# Reshaping an antibody against a TfuA-like protein

The surface this antibody covers is a mostly helical patch, edged by loops, on a TfuA-like core domain-containing protein from Methanomassiliicoccus. It mixes charged, polar and aromatic side chains. Every structure and every change in binding described here is computed, not measured.

Target: MTTFVYVGPSMPHEDACKILNAEYLPPVKRGDLQNIPDDVDTVVIIDGVLLNDAAVGHREILSLLKSGINVIGGGSMGALRAAELGSFGMKGLGRIYEEYKSGRVDGDDEVVLAYDPFSLAPLSEPLINFRLNLYEAVNNDVISKNVADEIISALKKVYYPHRTDKKFTEIVSLFLNEPECGSFLTYWNYNFKDYKNLDAKIILESLKK

Starting antibody Fv: VH: EVQLVQSGPELKKPGASVKVSCKASGYTFTSYIINWVRQAPGQGLEWMGWIVTLTGKPTYADDFKGRFVFSLDTSVSTAYLQISSLKAEDTAVYYCERASRRSNWGQGTLVTVSS VL: DIQVTQSPSSLSASVGDRVTITCITSTDVNYFLNWYQQKPGKVPKLLISGASDLKPGVPSRFSGSGSGTDFTLTISSLQPEDVATYYCLQPNSASLTFGQGTKVEIK

Backbone model:
């Protein structure tokens, strides 16, 4: 029996295959789940095409669940769908899934990013990665909650393909003066975590025999 | 690949000035802090200060306020350290370092101040 | 300025020994302490950030612990390639401060 894993900007396929032997596919899009081969018993959704008419719908996932396929989500679109469809049997794993499940975050704007359609490499940073790292900075007393909230609010106003490391640095410099700005950016530069990648690892590790 | 390539060694007399360059490549220069670190012969690491590459605003350690000036040319992704009124005790290797998860260091620039 | 006192200044140990290096800061720096390794003739390398976050590619025999003012770098089983000077750095203030270094040698 075979596992399909839909992943792209969250983890390169060459890294993913070192963790779990599976069939690796690009970010899931509308229609992809309609013709799953009979030998597939598990479908993992990490990355997906999110906006407008191209996003995979709830009906496609519900159809897989009804046919007895184990459907697991996390990291990106998969986290959002797992939180939405948990009562229908979709399983969720990872920190981003827990944020959606708890209601601390909502909507697809948290996980949307620009990526190269051929290499699948990210071209922007998803809002959830900024949010979770800012929460960590607040918990560690590196910046105040108020400043972190202002930075998040400013990032939300930025069109998602332009949510880059440079844009983040620009926004931080508007809310912090020296030496606090340099101190915070030093912390950030040393300690930033890619939660989409970490969650992908958690999911793939959970499926090892 | 992230690289920080520094200018070559300098031999100077007391009272002269020196300008060390640190050319960055392989990343968005204005997204990361550049630290300057000194290491006198046989001695430990001393942090001299940092520069916020987006704004060009430096912060100096107390012992490095005055004769030490950080600057940038973002058009060529380069950070500079200028030391004026050189003293014998300024003899050291000077490093630039990009603050990052991997902490990328330049190869170091030996400045020798000798009569 | 925050003062950082590192101990010991040097040590000599056998291959396989457990090695412990400590840093004491003059004020509470929460978890914001980095550990660097500088091998002879080489540039420094970051091993650990945030007191305990082991950086990619660093062997698992290295670990960090502590919070507040007392921090420890541990090498669980010293290897020949670990001959180096180790520095702690507090990076979370208006300034950064290195410890004076600990030179580690093999007996």
């Amino acid at each position: 029996m075979t596992t399909f894993v839909y992943v792209g900007p969250s983890m390169p396929h060459e890294d993913a295959c070192k963790i779990l032997n599976a069939e690796y596919l690009p970010p899931v899009k509308r229609g992809d789940l309609q013709n799953i081969p009979d030998d597939v018993d598990t479908v993992v959704i990490i990355d997906g095409v999110l906006l407008n008419d191209a996003a995979v719908g709830h009906r496609e996932i519900l159809s897989l669940l009804k046919s007895g396929i184990n459907v697991i989500g996390g990291g990106s679109m998969g986290a959002l769908r797992a939180a939405e469809l948990g009562s229908f049997g979709m399983k969720g794993l990872g920190r981003i899934y827990e944020e959606y499940k708890s209601g601390r975050v909502d909507g697809d704007d948290e996980v949307v990013l620009a990526y190269d359609p051929f290499s699948l490499a990210p071209l922007s940073e998803p809002l959830i990665n900024f949010r979770l790292n800012l929460y960590e900075a607040v918990n560690n007393d590196v910046i105040s909650k108020n400043v972190a909230d202002e930075i998040i609010s400013a990032l939300k106003k930025v069109y998602y393909p332009h949510r880059t490391d440079k844009k983040f640095t620009e926004i931080v410099s508007l809310f912090l003066n020296e030496p606090e700005c340099g101190s915070f950016l030093t912390y950030w530069n040393y300690n930033f975590k890619d939660y989409k990648n970490l969650d992908a690892k958690i999911i793939l590790e959970s499926l090892k025999k | 690949e992230v690289q920080l390539v520094q200018s070559g060694p300098e031999l100077k007399k007391p009272g002269a000035s020196v300008k060390v360059s640190c050319k960055a490549s392989g990343y968005t220069f204005t997204s990361y802090i550049i630290n300057w670190v000194r290491q006198a012969p046989g001695q430990g690491l001393e942090w001299m200060g940092w520069i916020v590459t987006l704004t060009g605003k430096p912060t100096y350690a107390d012992d490095f306020k005055g004769r030490f000036v950080f600057s940038l040319d973002t058009s060529v992704s380069t950070a500079y350290l200028q030391i004026s009124s050189l003293k014998a005790e300024d003899t050291a290797v000077y490093y630039c370092e990009r603050a990052s998860r991997r902490s990328n260091w330049g190869q170091g620039t030996l400045v020798t101040v000798s009569s | 300025d925050i003062q950082v006192t590192q101990s010991p200044s040097s040590l000599s140990a056998s291959v396989g020994d457990r090695v412990t290096i400590t840093c004491i800061t003059s004020t509470d720096v929460n978890y914001f302490l980095n550990w660097y390794q500088q091998k002879p003739g080489k540039v420094p390398k970051l091993l650990i950030s945030g007191a305990s976050d082991l950086k990619p590619g660093v062997p698992s025999r290295f670990s960090g612990s502590g919070s507040g003012t007392d921090f420890t770098l541990t090498i669980s089983s010293l290897q020949p390639e670990d001959v180096a000077t180790y520095y702690c750095l507090q990076p979370n203030s208006a300034s950064l401060t290195f410890g004076q270094g600990t030179k580690v040698e093999i007996k």

HC and LC mark the antibody's heavy and light chains; residues without a prefix belong to the target. Numbering runs sequentially along each chain. Each mutant is compared with the template, the best design so far, which changes only when a mutant beats it.

## HC R101→P + LC S93→A

HC R101 and LC S93 both hydrogen-bond through their backbones, to N189 and S183 respectively. Is binding impaired by these substitutions?

Prediction: No, it's preserved.

The alanine keeps its bond, which needs no side chain. The proline loses its own and only grazes the target, so that bond seems dispensable here.

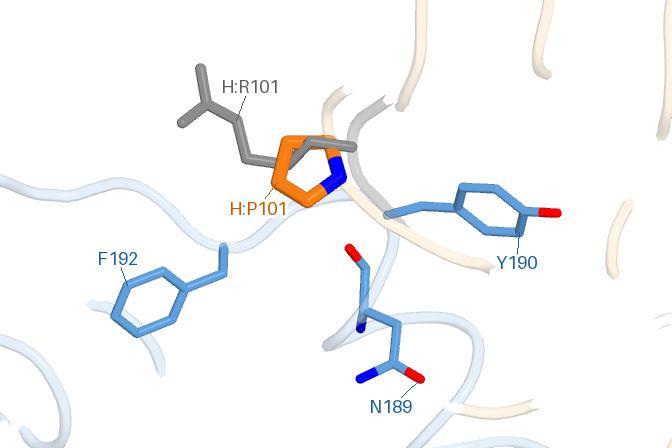
HC R101→P near N189, Y190 and F192, with old side chains gray, new ones orange and target residues blue. These views use one predicted model apiece and draw its polar contacts as dashes; the text counts only contacts that most of the models share.

## HC I33→W + HC S100→T

HC I33 rests against L185 and makes a backbone hydrogen bond to N189, while HC S100 brushes N189 and Y190. Does this mutant bind more strongly?

Prediction: No, it appears to bind far more weakly.

No reliable complex emerges. Tryptophan may be too bulky against the helix, though the pairing leaves the cause open.

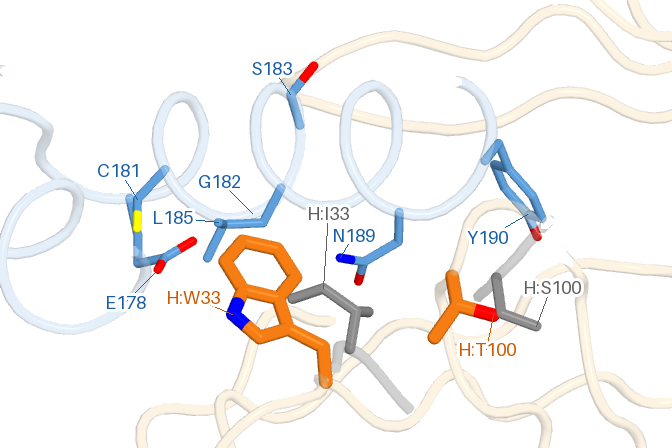
HC I33→W + HC S100→T overlaid on the template's pose, near L185, N189 and Y190.

## HC S103→R

HC S103, in CDR-H3, lightly touches Y190. Does arginine make this a better or a worse binder?

Prediction: A much worse binder.

This substitution alone leaves the binding pose uncertain. A long, charged side chain probably finds no room beside Y190.

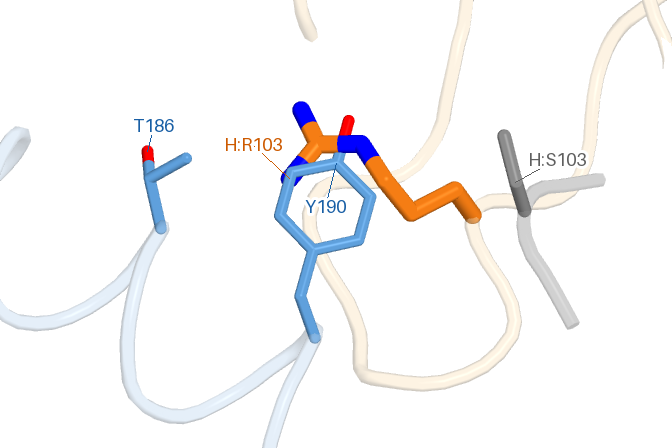
HC S103→R overlaid on the template's pose, near T186 and Y190.

## HC E97→W + LC S93→H

HC E97 hydrogen-bonds to Y190, and the LC S93 backbone to S183. Say we engineer in both substitutions: gain, loss, or no real change?

Prediction: A large loss.

There is no dependable pose to inspect. Replacing a polar partner of Y190 with a large ring is a plausible cause, but the histidine could contribute.

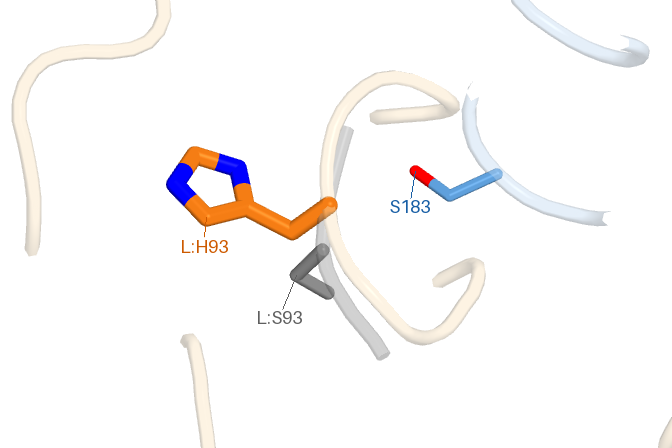
LC S93→H beside S183.

## HC S31→N + LC N34→H

HC S31 sits against D165 and hydrogen-bonds to the K166 backbone; LC N34 skims Y190. Is binding impaired by this pair?

Prediction: Yes, impaired.

The modelled complex is again unreliable. Both side chains grow, so crowding at either site is possible.

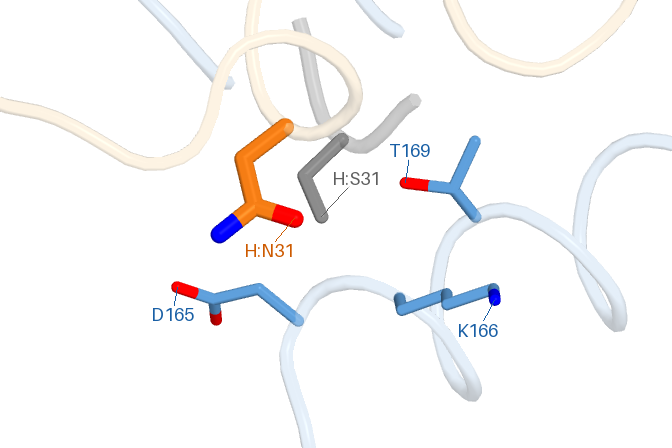
HC S31→N near D165, K166 and T169.

## LC P91→I

LC P91, in CDR-L3, only just reaches T186 and Y190. Does the isoleucine mutant bind more strongly?

Prediction: Yes, it appears to bind more strongly.

Isoleucine packs against Y190, and better hydrophobic cover for that ring likely outweighs the loss of the bond between LC S93 and S183. This mutant becomes the template.

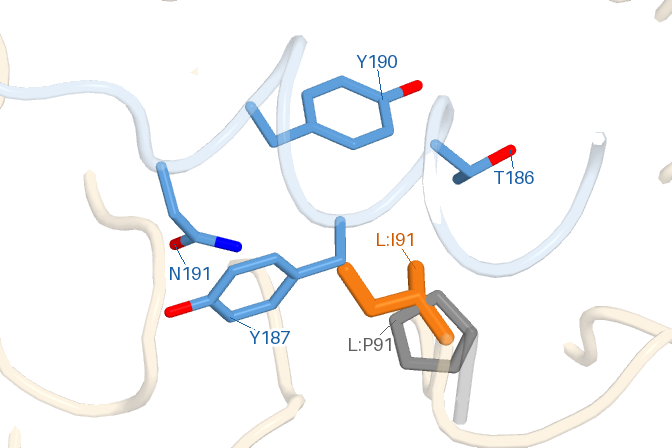
LC P91→I near T186, Y187, Y190 and N191.

## HC I33→T + HC R101→S

Both original residues make backbone bonds to N189. HC I33 also leans on L185, and HC R101 now on F192. Is the mutant a better or a worse binder?

Prediction: A worse binder.

Both bonds survive, but both packing contacts disappear. Since HC position 101 tolerated proline, the lost hydrophobic contact with L185 is the likelier cause.

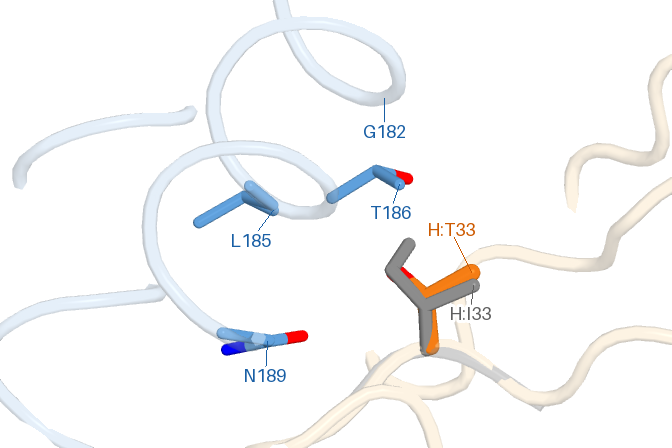
HC I33→T near G182, L185, T186 and N189.

## HC S31→E + LC N34→S

HC S31 contacts D165 and K166, while LC N34 is at the fringe of Y190. Say we make both substitutions: gain, loss, or no real change?

Prediction: A large loss.

The glutamate keeps the bond to K166 but brings negative charge close to D165, which loses its hydrogen bond with HC Y32. Repulsion may be responsible, although the new serine also loses touch with Y190.

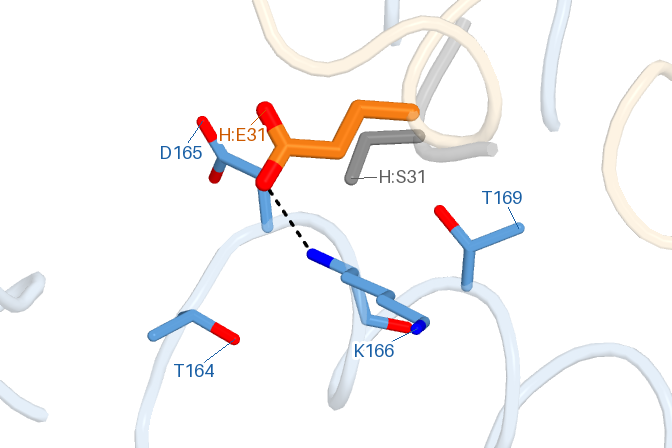
HC S31→E near D165, K166 and T169.

## HC S31→G + HC S103→Y

HC S31 bonds to the K166 backbone, and HC S103 grazes Y190. Is binding impaired by these substitutions?

Prediction: Yes, severely.

Glycine gives up the bond, and tyrosine finds no stable target contact. Either could hurt, but the result agrees with the arginine mutant in suggesting that HC position 103 resists bulk.

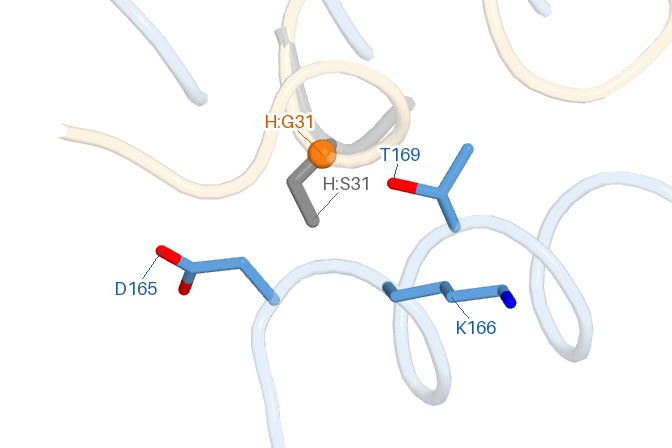
HC S31→G near D165, K166 and T169.

## LC Y31→H

LC Y31, in CDR-L1, makes a glancing contact with N140. Does the histidine mutant bind more strongly?

Prediction: No, it appears comparable.

Histidine has no lasting contact with the target, suggesting the tyrosine contributes little at this edge. The template stays.

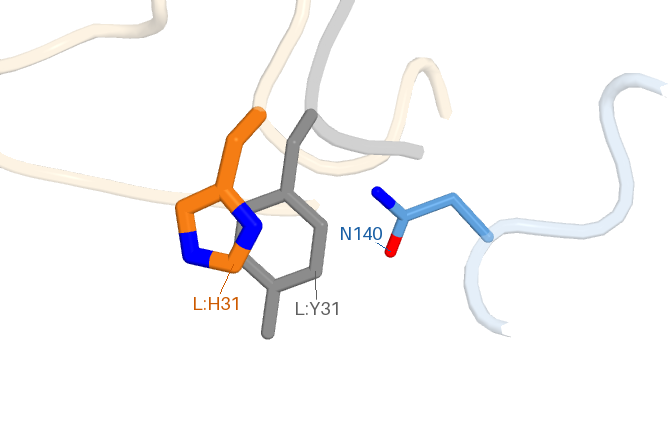
LC Y31→H beside N140.

## HC T30→D + HC S100→L

HC T30 brushes K166 and T169, and HC S100 brushes N189 and Y190. Do these substitutions make a better or a worse binder?

Prediction: A much worse binder.

Aspartate forms a salt bridge with K166, yet N189 loses its contacts with HC Y32 and HC I33. The leucine, barely reaching the target, may disturb the neighboring loops. An attractive charge pair evidently does not guarantee a predicted gain.

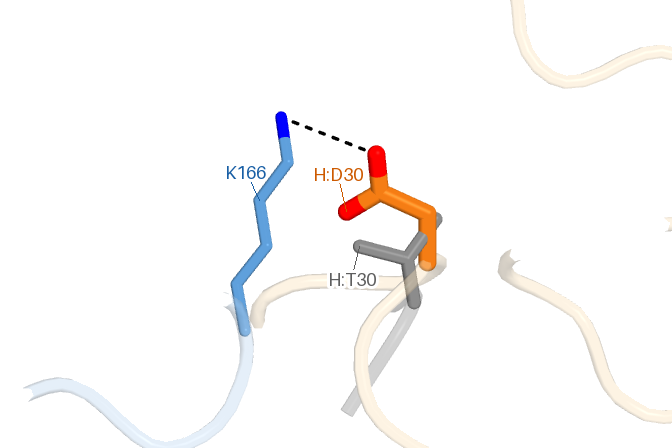
HC T30→D beside K166.

## HC T30→I + LC S49→G

HC T30 lies near K166. The framework residue LC S49 hydrogen-bonds to N191 and the Y190 backbone. Say we replace both: gain, loss, or no real change?

Prediction: Loss.

Isoleucine packs against K166, but glycine forfeits both hydrogen bonds. The missing serine hydroxyl probably costs more than the packing returns.

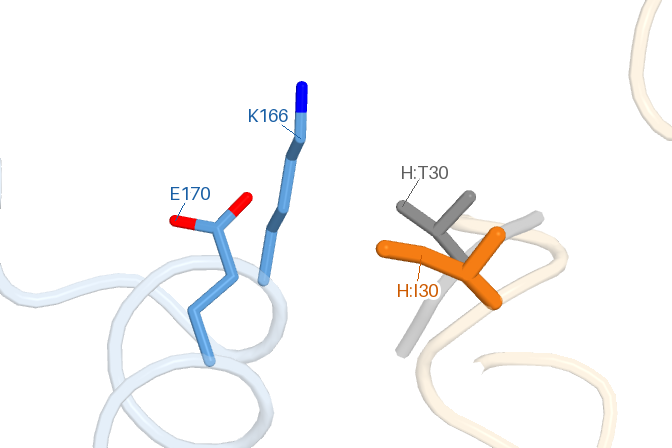
HC T30→I near K166 and E170.

## HC Y32→L + HC A99→M

HC Y32 hydrogen-bonds to D165 and rests on N189; HC A99 nestles against N189 and Y190. Is binding impaired by this pair?

Prediction: Yes, impaired.

Methionine adds contact with T186, but leucine cannot bond to D165 and scarcely reaches N189. The bond from HC S31 to K166 also goes, so a looser CDR-H1 grip may explain the result.

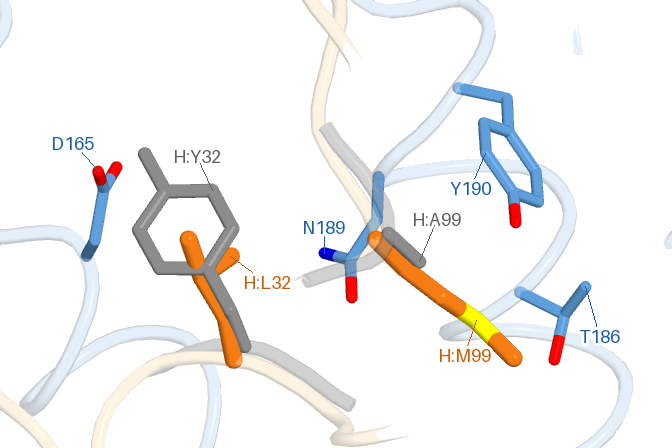
HC Y32→L + HC A99→M near D165, T186, N189 and Y190.

## HC V52→R + HC S100→T

HC V52, in CDR-H2, skims E178, G182 and L185, while HC S100 skims N189 and Y190. Does this mutant bind more strongly?

Prediction: Yes, it appears to bind more strongly.

Arginine forms a salt bridge with E178, hydrogen-bonds to S173 and packs against L185. Its length and charge suit this acidic edge. Threonine's contacts match serine's, making arginine the probable, though unisolated, source of the gain. Both enter the template.

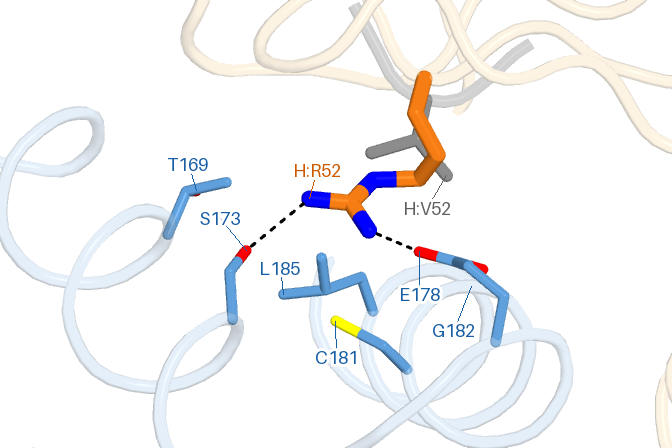
HC V52→R near S173, E178, G182 and L185.

## LC S49→L

LC S49 holds N191 and the Y190 backbone through hydrogen bonds. Does leucine make a better or a worse binder?

Prediction: A much worse binder.

No trustworthy pose remains. Leucine, like glycine, lacks the hydroxyl, and it adds bulk too. The site seems to need a small polar side chain.

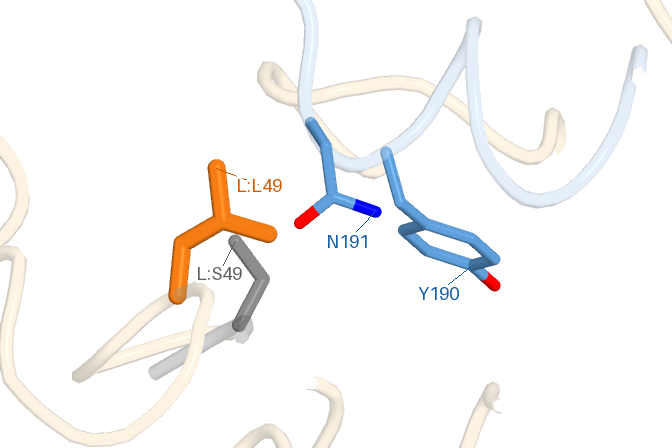
LC S49→L near Y190 and N191.

## HC R102→Y + LC N92→Y

Neither HC R102 nor LC N92 consistently touches the target. Say we put tyrosine at both positions: gain, loss, or no real change?

Prediction: Gain.

LC Y92 merely grazes S183, and HC Y102 stays out of contact, so direct contacts do not explain the result. The effect may be indirect, as HC R52 now packs against E178 and HC R101 against Y190. Both tyrosines join the template.

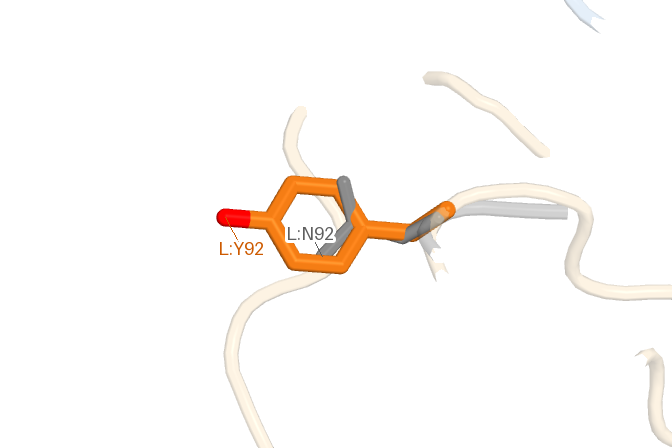
Close-up of LC N92→Y, with no target residue near enough to draw.

## HC I33→T + LC Y31→L

HC I33 now packs against G182 and L185, and LC Y31 brushes N140. Is binding impaired by these substitutions?

Prediction: Yes, impaired.

Leucine still brushes N140, but threonine loses its hold on the helix, and neighboring HC W50 and HC R52 each shed a packing contact. With LC position 31 already tolerating histidine, suspicion again falls on the smaller, more polar threonine.

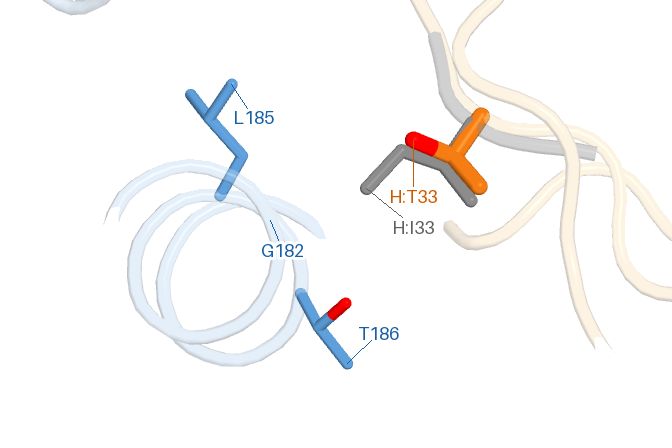
HC I33→T near G182, L185 and T186.

## The best design

The best design carries HC V52→R + HC S100→T + HC R102→Y + LC P91→I + LC N92→Y. It is predicted to bind far better than the starting antibody, with a confidently modelled interface.

Final sequence: VH: EVQLVQSGPELKKPGASVKVSCKASGYTFTSYIINWVRQAPGQGLEWMGWIRTLTGKPTYADDFKGRFVFSLDTSVSTAYLQISSLKAEDTAVYYCERATRYSNWGQGTLVTVSS VL: DIQVTQSPSSLSASVGDRVTITCITSTDVNYFLNWYQQKPGKVPKLLISGASDLKPGVPSRFSGSGSGTDFTLTISSLQPEDVATYYCLQIYSASLTFGQGTKVEIK

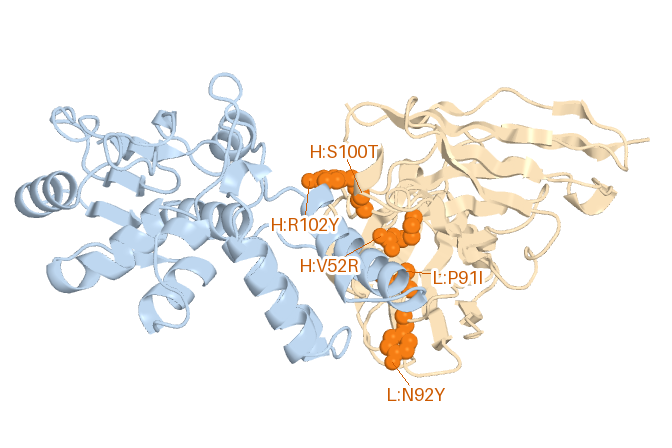
The final complex, with the target pale blue, the antibody pale orange and substituted side chains as orange spheres.

## What this target wants

The predictions favor surrounding Y190 with both hydrophobic and polar partners. LC I91, LC L46 and HC A99 pack against it, while HC E97, HC N35 and LC S49 supply hydrogen bonds. LC S49, which also holds N191, is best left small and polar.

Nearby, they favor a medium-sized hydrophobe at HC 33 against G182 and L185, and a long, positive side chain at HC 52 reaching E178 and S173. Serine at HC 31 and tyrosine at HC 32 suit D165 and K166. LC 31 and HC 101 look more forgiving.

The clearest things to avoid are bulk at HC 103 and leucine at LC 49. Paired substitutions also caution against tryptophan or threonine at HC 33, negative charge beside D165, and trading an established hydrogen bond for extra packing elsewhere.